# An antibody Fv against a helix-turn-helix regulator

The starting design is an antibody Fv modelled against a helix-turn-helix transcriptional regulator from Elizabethkingia, with its heavy chain (HC) and light chain (LC) both touching the target.

Target sequence: MSIKDRYISLRDEKGVTNYVVSDNTGIQSSSLGRLEKGQVKHPSEKTIAALAKFFDVNEDWLRTGNGEKRDDMKKSDLYKIVYAATMDALRDFNKDRIKDKTK

Starting design: VH: QVQLVQSGAEVKKPGSSVKVSCKASGYTSTKYQMSWVRQAPGQGLEWIGGIRHLTDTINYNAKFQGRVTITVDKSTTTAYMELSSLRSEDTAVYFCARRDVYGKDDIEQVWGQGTTVTVSS VL: DIQMTQSPSSLSASVGDRVTITCKASQSIDNHLAWYQQKPGKAPKFLIYAANTLQSGVPDRFSGSGSGTDFTLTISSLQPEDFATYFCQQQYSGPYTFGQGTKLEIK

Numbering is sequential along each chain and follows no antibody scheme. HC Gln33 and Arg99 bond to target Asp23, while the CDR-H2 loop covers target Asn24 to Gly26. HC Ile107 and LC His32, Tyr49 and Ala50 surround target Tyr19. The light chain also meets target Gln28 to Ser30, and acidic residues of CDR-H3 pair with target Arg91 and Lys95.

Every structure here, and every gain, loss or neutral effect, is computed rather than measured. Each mutant is made from the best design so far and compared with it.

## CDR-H3, the light-chain loops and CDR-H1

Does HC Y102D/I107H weaken or strengthen the predicted grip on the target? It weakens it, and the starting design stays. HC Tyr102 originally rests against target Arg91, and HC Ile107 against target Tyr19. The mutant cannot be placed reliably, so its contacts are unknown. The more polar replacements may give up useful packing, but neither can be blamed alone.

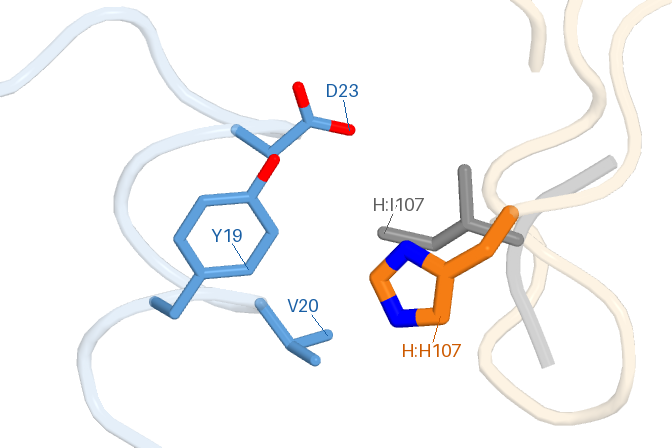
Overlay of HC I107H, with the old side chain gray, the new one orange, and target Tyr19, Val20 and Asp23 blue. Each close-up shows one of several predicted models, with close polar atoms joined by dashes; the text goes by what most predictions agree on, which may be fewer bonds.

In which direction does LC S93N push predicted binding? It stays about where it is, and serine is retained. LC Ser93 only grazes target Gln28, whereas the longer asparagine lies against it and forms a hydrogen bond. Losses elsewhere, including the bond from LC Asp30 to target Ser29, may cancel the benefit.

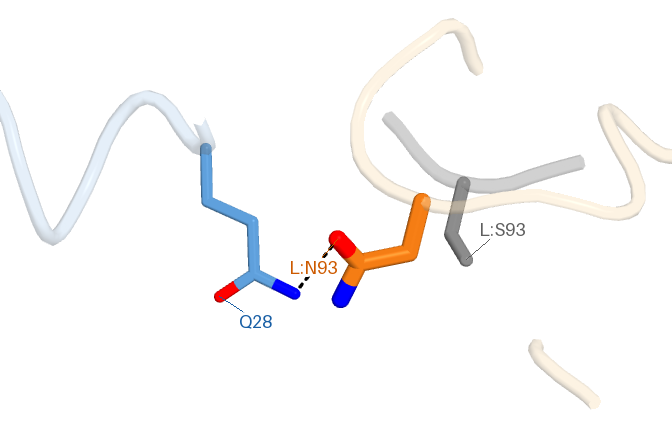
LC S93N beside target Gln28.

Would HC Y102E/LC H32Q be a gain or a loss for predicted binding? A large loss, and the pair is dropped. HC Tyr102 offers a ring to target Arg91, while LC His32 touches target Tyr19 and hydrogen-bonds to target Ser29. With both rings replaced, no dependable complex emerges. Flat packing surfaces may matter here, and a possible charge pair with target Arg91 does not rescue the mutant.

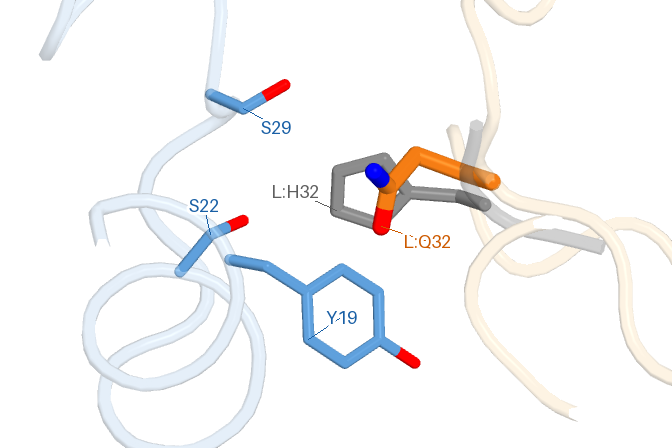
Overlay of LC H32Q near target Tyr19, Ser22 and Ser29.

Does HC Q109E/LC Y92L loosen or tighten the modelled grip? It tightens it, and both substitutions carry forward. The contacts do not readily explain why. HC position 109 has no lasting contact before or after, and leucine gives up the hydrogen bonds of LC Tyr92 to target Gln28 and Ser30. Elsewhere, HC Val101 and Ile107 settle against target Val20, and HC Lys31 gains a backbone hydrogen bond to target Asn24. The benefit may be indirect, and it cannot be assigned to either substitution.

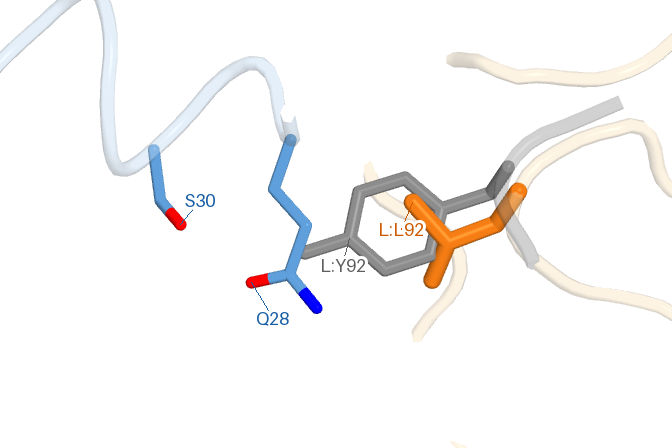
LC Y92L beside target Gln28 and Ser30.

Which way does HC Y27G move computed binding? Downward, so tyrosine stays. Although HC Tyr27 touches target Met87 and Asp88 in the starting model, it has no stable contact in the best design so far, and glycine makes none either. Yet the salt bridge from HC Lys31 to target Asp56 disappears, as does the packing of HC Ile107 against target Val20. Glycine may make CDR-H1 too flexible to hold its neighbours in place.

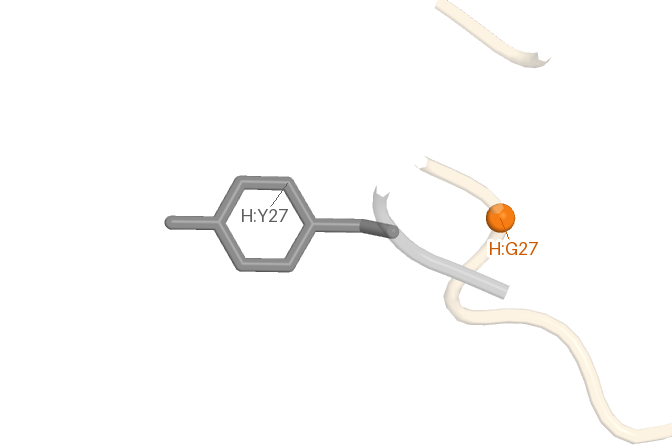
Overlay of HC Y27G, with no target residue close enough to draw.

## Target Tyr19 and the stretch from Asp23 to Ser29

Is HC R52W expected to be a gain or a loss for binding? A gain, and it is kept. Like arginine, tryptophan covers target Asn24, Thr25 and Gly26 and hydrogen-bonds to the backbone of target Asp23, though the bond to target Asn24 goes. The binder shifts: HC Thr55 and Thr57 now bond to the backbone of target Thr25, while HC Lys31 loses polar contacts. A broad, rigid ring with an NH donor plausibly suits the exposed backbone at this helix end.

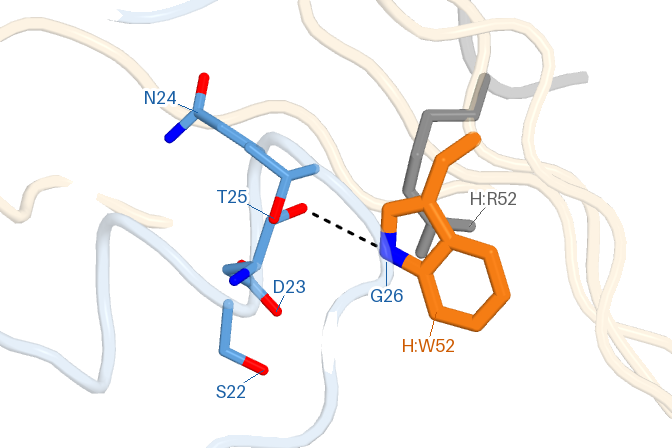
HC R52W beside target Ser22 through Gly26.

Does LC Q91E weaken or strengthen the predicted hold? It strengthens it, and joins the best design so far. LC Gln91 only brushes target Tyr19 and Ser29, whereas glutamate presses against that tyrosine and hydrogen-bonds to it. The two side chains are similar in size, so the likely advantage is that a carboxylate accepts a stronger bond from the tyrosine hydroxyl.

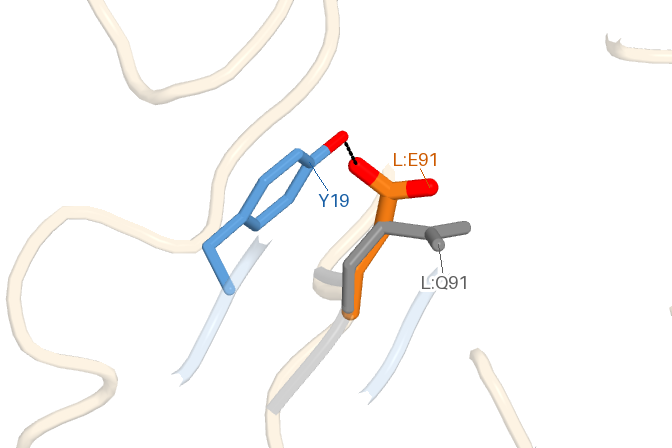
Overlay of LC Q91E beside target Tyr19.

In which direction does HC N59I/LC G94K push modelled binding? Sharply downward, and neither is kept. HC Asn59 bonds to the backbone of target Gly26, and the backbone of LC Gly94 bonds to target Gln28. The mutant's placement is too uncertain to show what replaces these contacts. Isoleucine's side chain cannot hydrogen-bond, and lysine may crowd a space that fits glycine, so either could be responsible.

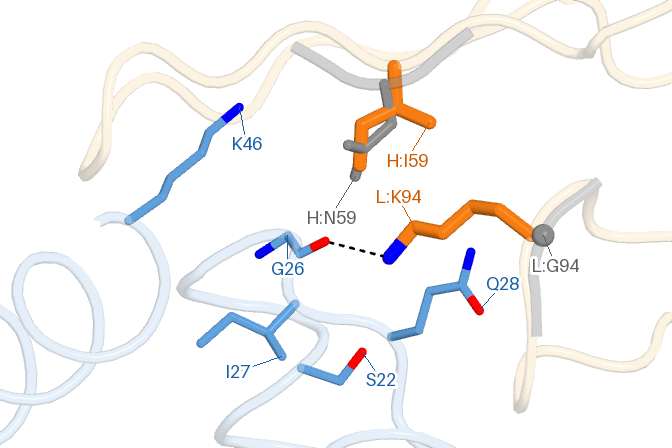
HC N59I/LC G94K near target Ser22, Gly26, Ile27, Gln28 and Lys46.

Would HC V101L/LC H32A bring a gain or a loss in computed binding? A large loss, so the pair is discarded. HC Val101 only skims target Asp23 and Asn24, while LC His32 lies against target Tyr19 and bonds to target Ser29. The mutant has no trustworthy bound arrangement. Both mutants that remove this histidine fare badly, which suggests it matters, although each carries another substitution.

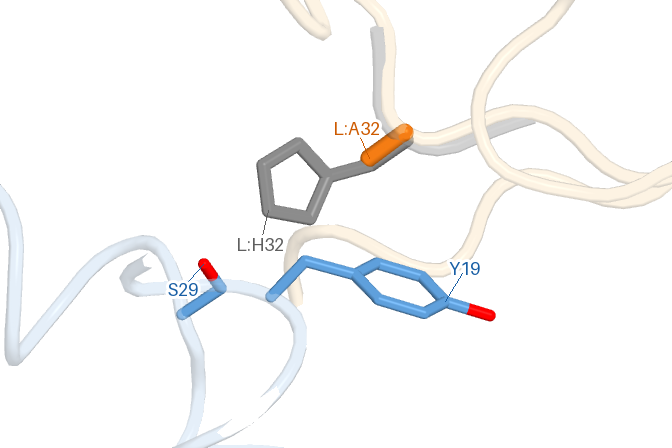
Overlay of LC H32A near target Tyr19 and Ser29.

Does HC L54F/N59F loosen or tighten the expected grip? It loosens it greatly, and is set aside. HC Leu54 sits against target Phe54 and bonds through its backbone to target Lys53, while HC Asn59 holds the backbone of target Gly26. The mutant cannot be positioned with confidence. Added bulk may be at fault, or the loss of the asparagine, which both mutants at HC position 59 share.

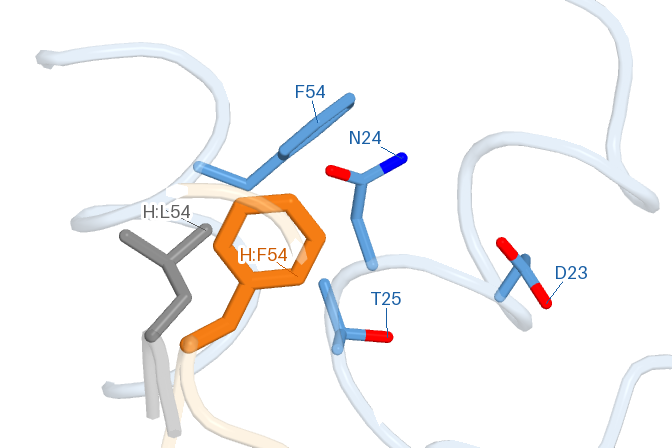
Overlay of HC L54F near target Asp23, Asn24, Thr25 and Phe54.

Which way does HC W52Y push predicted binding? Far downward, so tryptophan stays. Tyrosine still covers target Thr25 and Gly26 and touches target Asp23, but it lacks the hydrogen bond to that residue's backbone. New packing between HC Tyr27 and target Arg91 does not compensate. Arginine and tryptophan both make the missing bond, which suggests that a ring here also needs a well-placed donor.

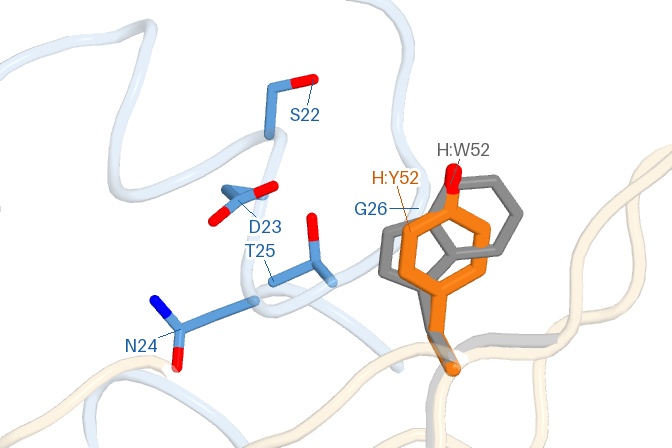
Overlay of HC W52Y beside target Ser22 through Gly26.

## CDR-H3, CDR-L3 and the edge of CDR-H2

Would HC V101H be a gain or a loss for modelled binding? A gain, and it carries forward. Where valine hardly reaches target Asp23 and Asn24, histidine fits against both and hydrogen-bonds to the aspartate's side chain and backbone. A polar ring that can donate hydrogen bonds probably suits this acidic patch better than a short hydrocarbon does.

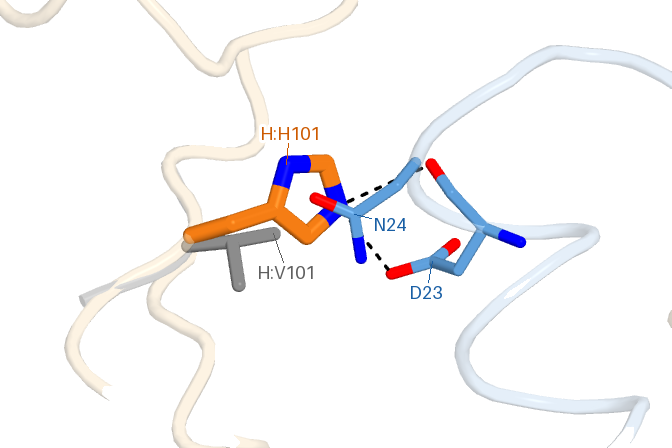
Overlay of HC V101H beside target Asp23 and Asn24.

Does LC Y96L weaken or strengthen the computed grip? It weakens it, and tyrosine is retained. LC Tyr96 makes only glancing contact with target Gln28, and leucine has no persistent contact. HC Thr57 also loses its packing against target Lys46. These small changes explain little, though the ring may help support the loops where the two chains meet.

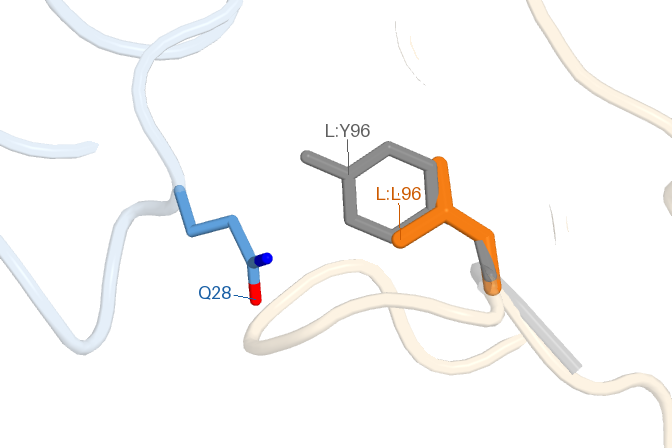
LC Y96L near target Gln28.

In which direction does LC S93M move expected binding? Essentially nowhere, and serine stays. In the best design so far, LC Ser93 hydrogen-bonds to target Gln28 and Ser30. Methionine trades those bonds for packing against the latter, and HC Thr57 loses touch with target Lys46. With asparagine also neutral earlier, the position appears tolerant.

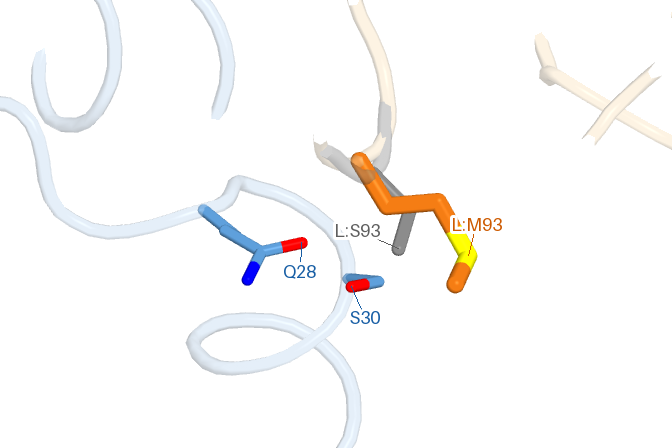
LC S93M beside target Gln28 and Ser30.

Is HC T57I/LC L92Y a gain or a loss for predicted binding? A gain, and both are kept, restoring the original LC tyrosine. HC Ile57 gives up threonine's bond to the backbone of target Thr25 but still rests on target Gly26 and Lys46. LC Tyr92 keeps leucine's packing and backbone bonds with target Ser29 and Ser30, while LC Ala50 gains contact with target Tyr19. Better packing is plausible, but the effects are not separated. Since each direction of the swap at LC position 92 occurs in an improved pair, neither residue is shown to be superior.

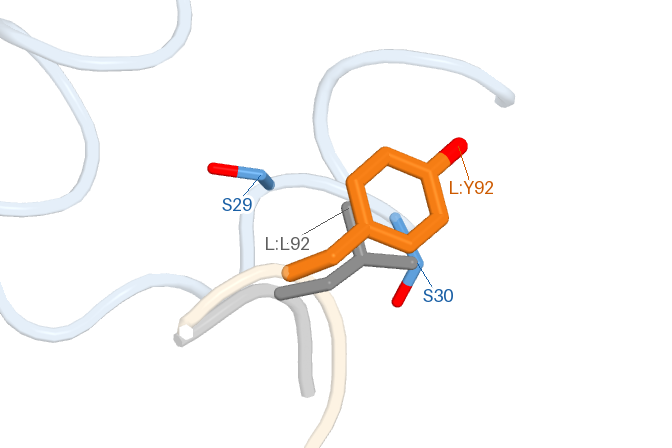
LC L92Y beside target Ser29 and Ser30.

Does HC K104N weaken or strengthen the modelled hold? Neither, it is essentially unchanged, and lysine stays. HC Lys104 touches target Gly15 and bonds to its backbone. Asparagine instead bonds to the backbone of target Lys14 and leans on target Val16, apparently an even exchange in which the positive charge matters little.

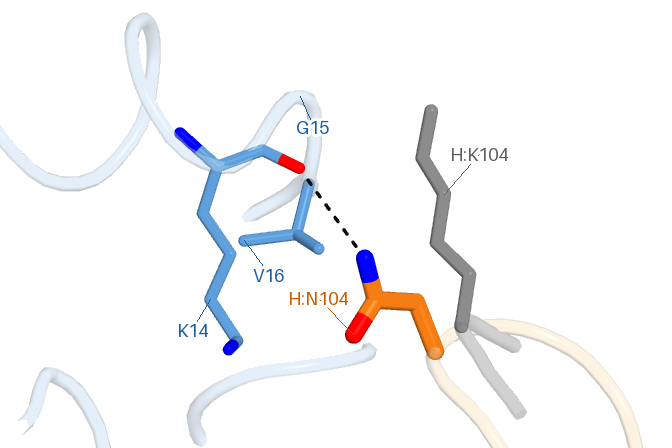
HC K104N beside target Lys14, Gly15 and Val16.

## The whole interface

The best design overall carries HC R52W/T57I/V101H/Q109E and LC Q91E. It is predicted to bind far better than the starting design, and its interface is modelled with confidence.

Final design: VH: QVQLVQSGAEVKKPGSSVKVSCKASGYTSTKYQMSWVRQAPGQGLEWIGGIWHLTDIINYNAKFQGRVTITVDKSTTTAYMELSSLRSEDTAVYFCARRDHYGKDDIEEVWGQGTTVTVSS VL: DIQMTQSPSSLSASVGDRVTITCKASQSIDNHLAWYQQKPGKAPKFLIYAANTLQSGVPDRFSGSGSGTDFTLTISSLQPEDFATYFCQQEYSGPYTFGQGTKLEIK

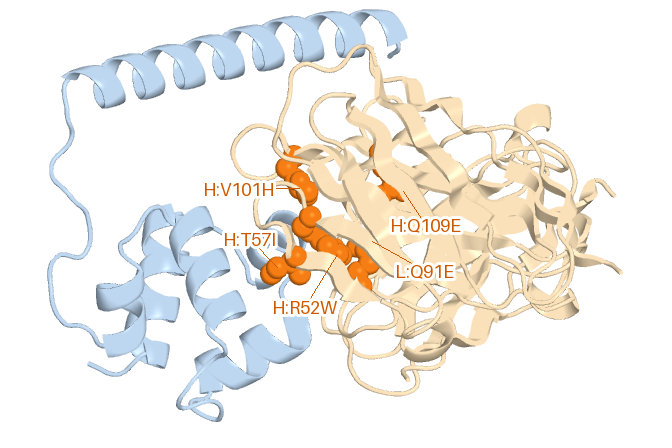
The final complex, with the target pale blue, the binder pale orange, and side chains that differ from the start as orange spheres.

The predictions favor hydrogen-bond donors around target Asp23: glutamine at HC 33, a salt-bridging arginine at HC 99, histidine at HC 101, and tryptophan at HC 52, whose ring also covers target Thr25 and Gly26. At target Tyr19, they favor a glutamate acceptor at LC 91 amid packing from HC Ile107 and LC His32, Tyr49 and Ala50. The evidence is clearest for HC Trp52, HC His101 and LC Glu91, each introduced alone.

Around this core, the favored design keeps aliphatic side chains at HC 54 and 57, a small polar one at HC 59, and glycine at LC 94. HC Tyr102 lies against target Arg91, and HC Glu108 pairs with target Arg91 and Lys95. LC 93 and HC 104 tolerate the alternatives tried.

The predictions argue against tyrosine at HC 52, and against shrinking HC Tyr27 or LC Tyr96 merely because they make little contact. Less certainly, since the evidence comes from paired substitutions, they also discourage acids at HC 102 and the replacement of LC His32 or HC Asn59.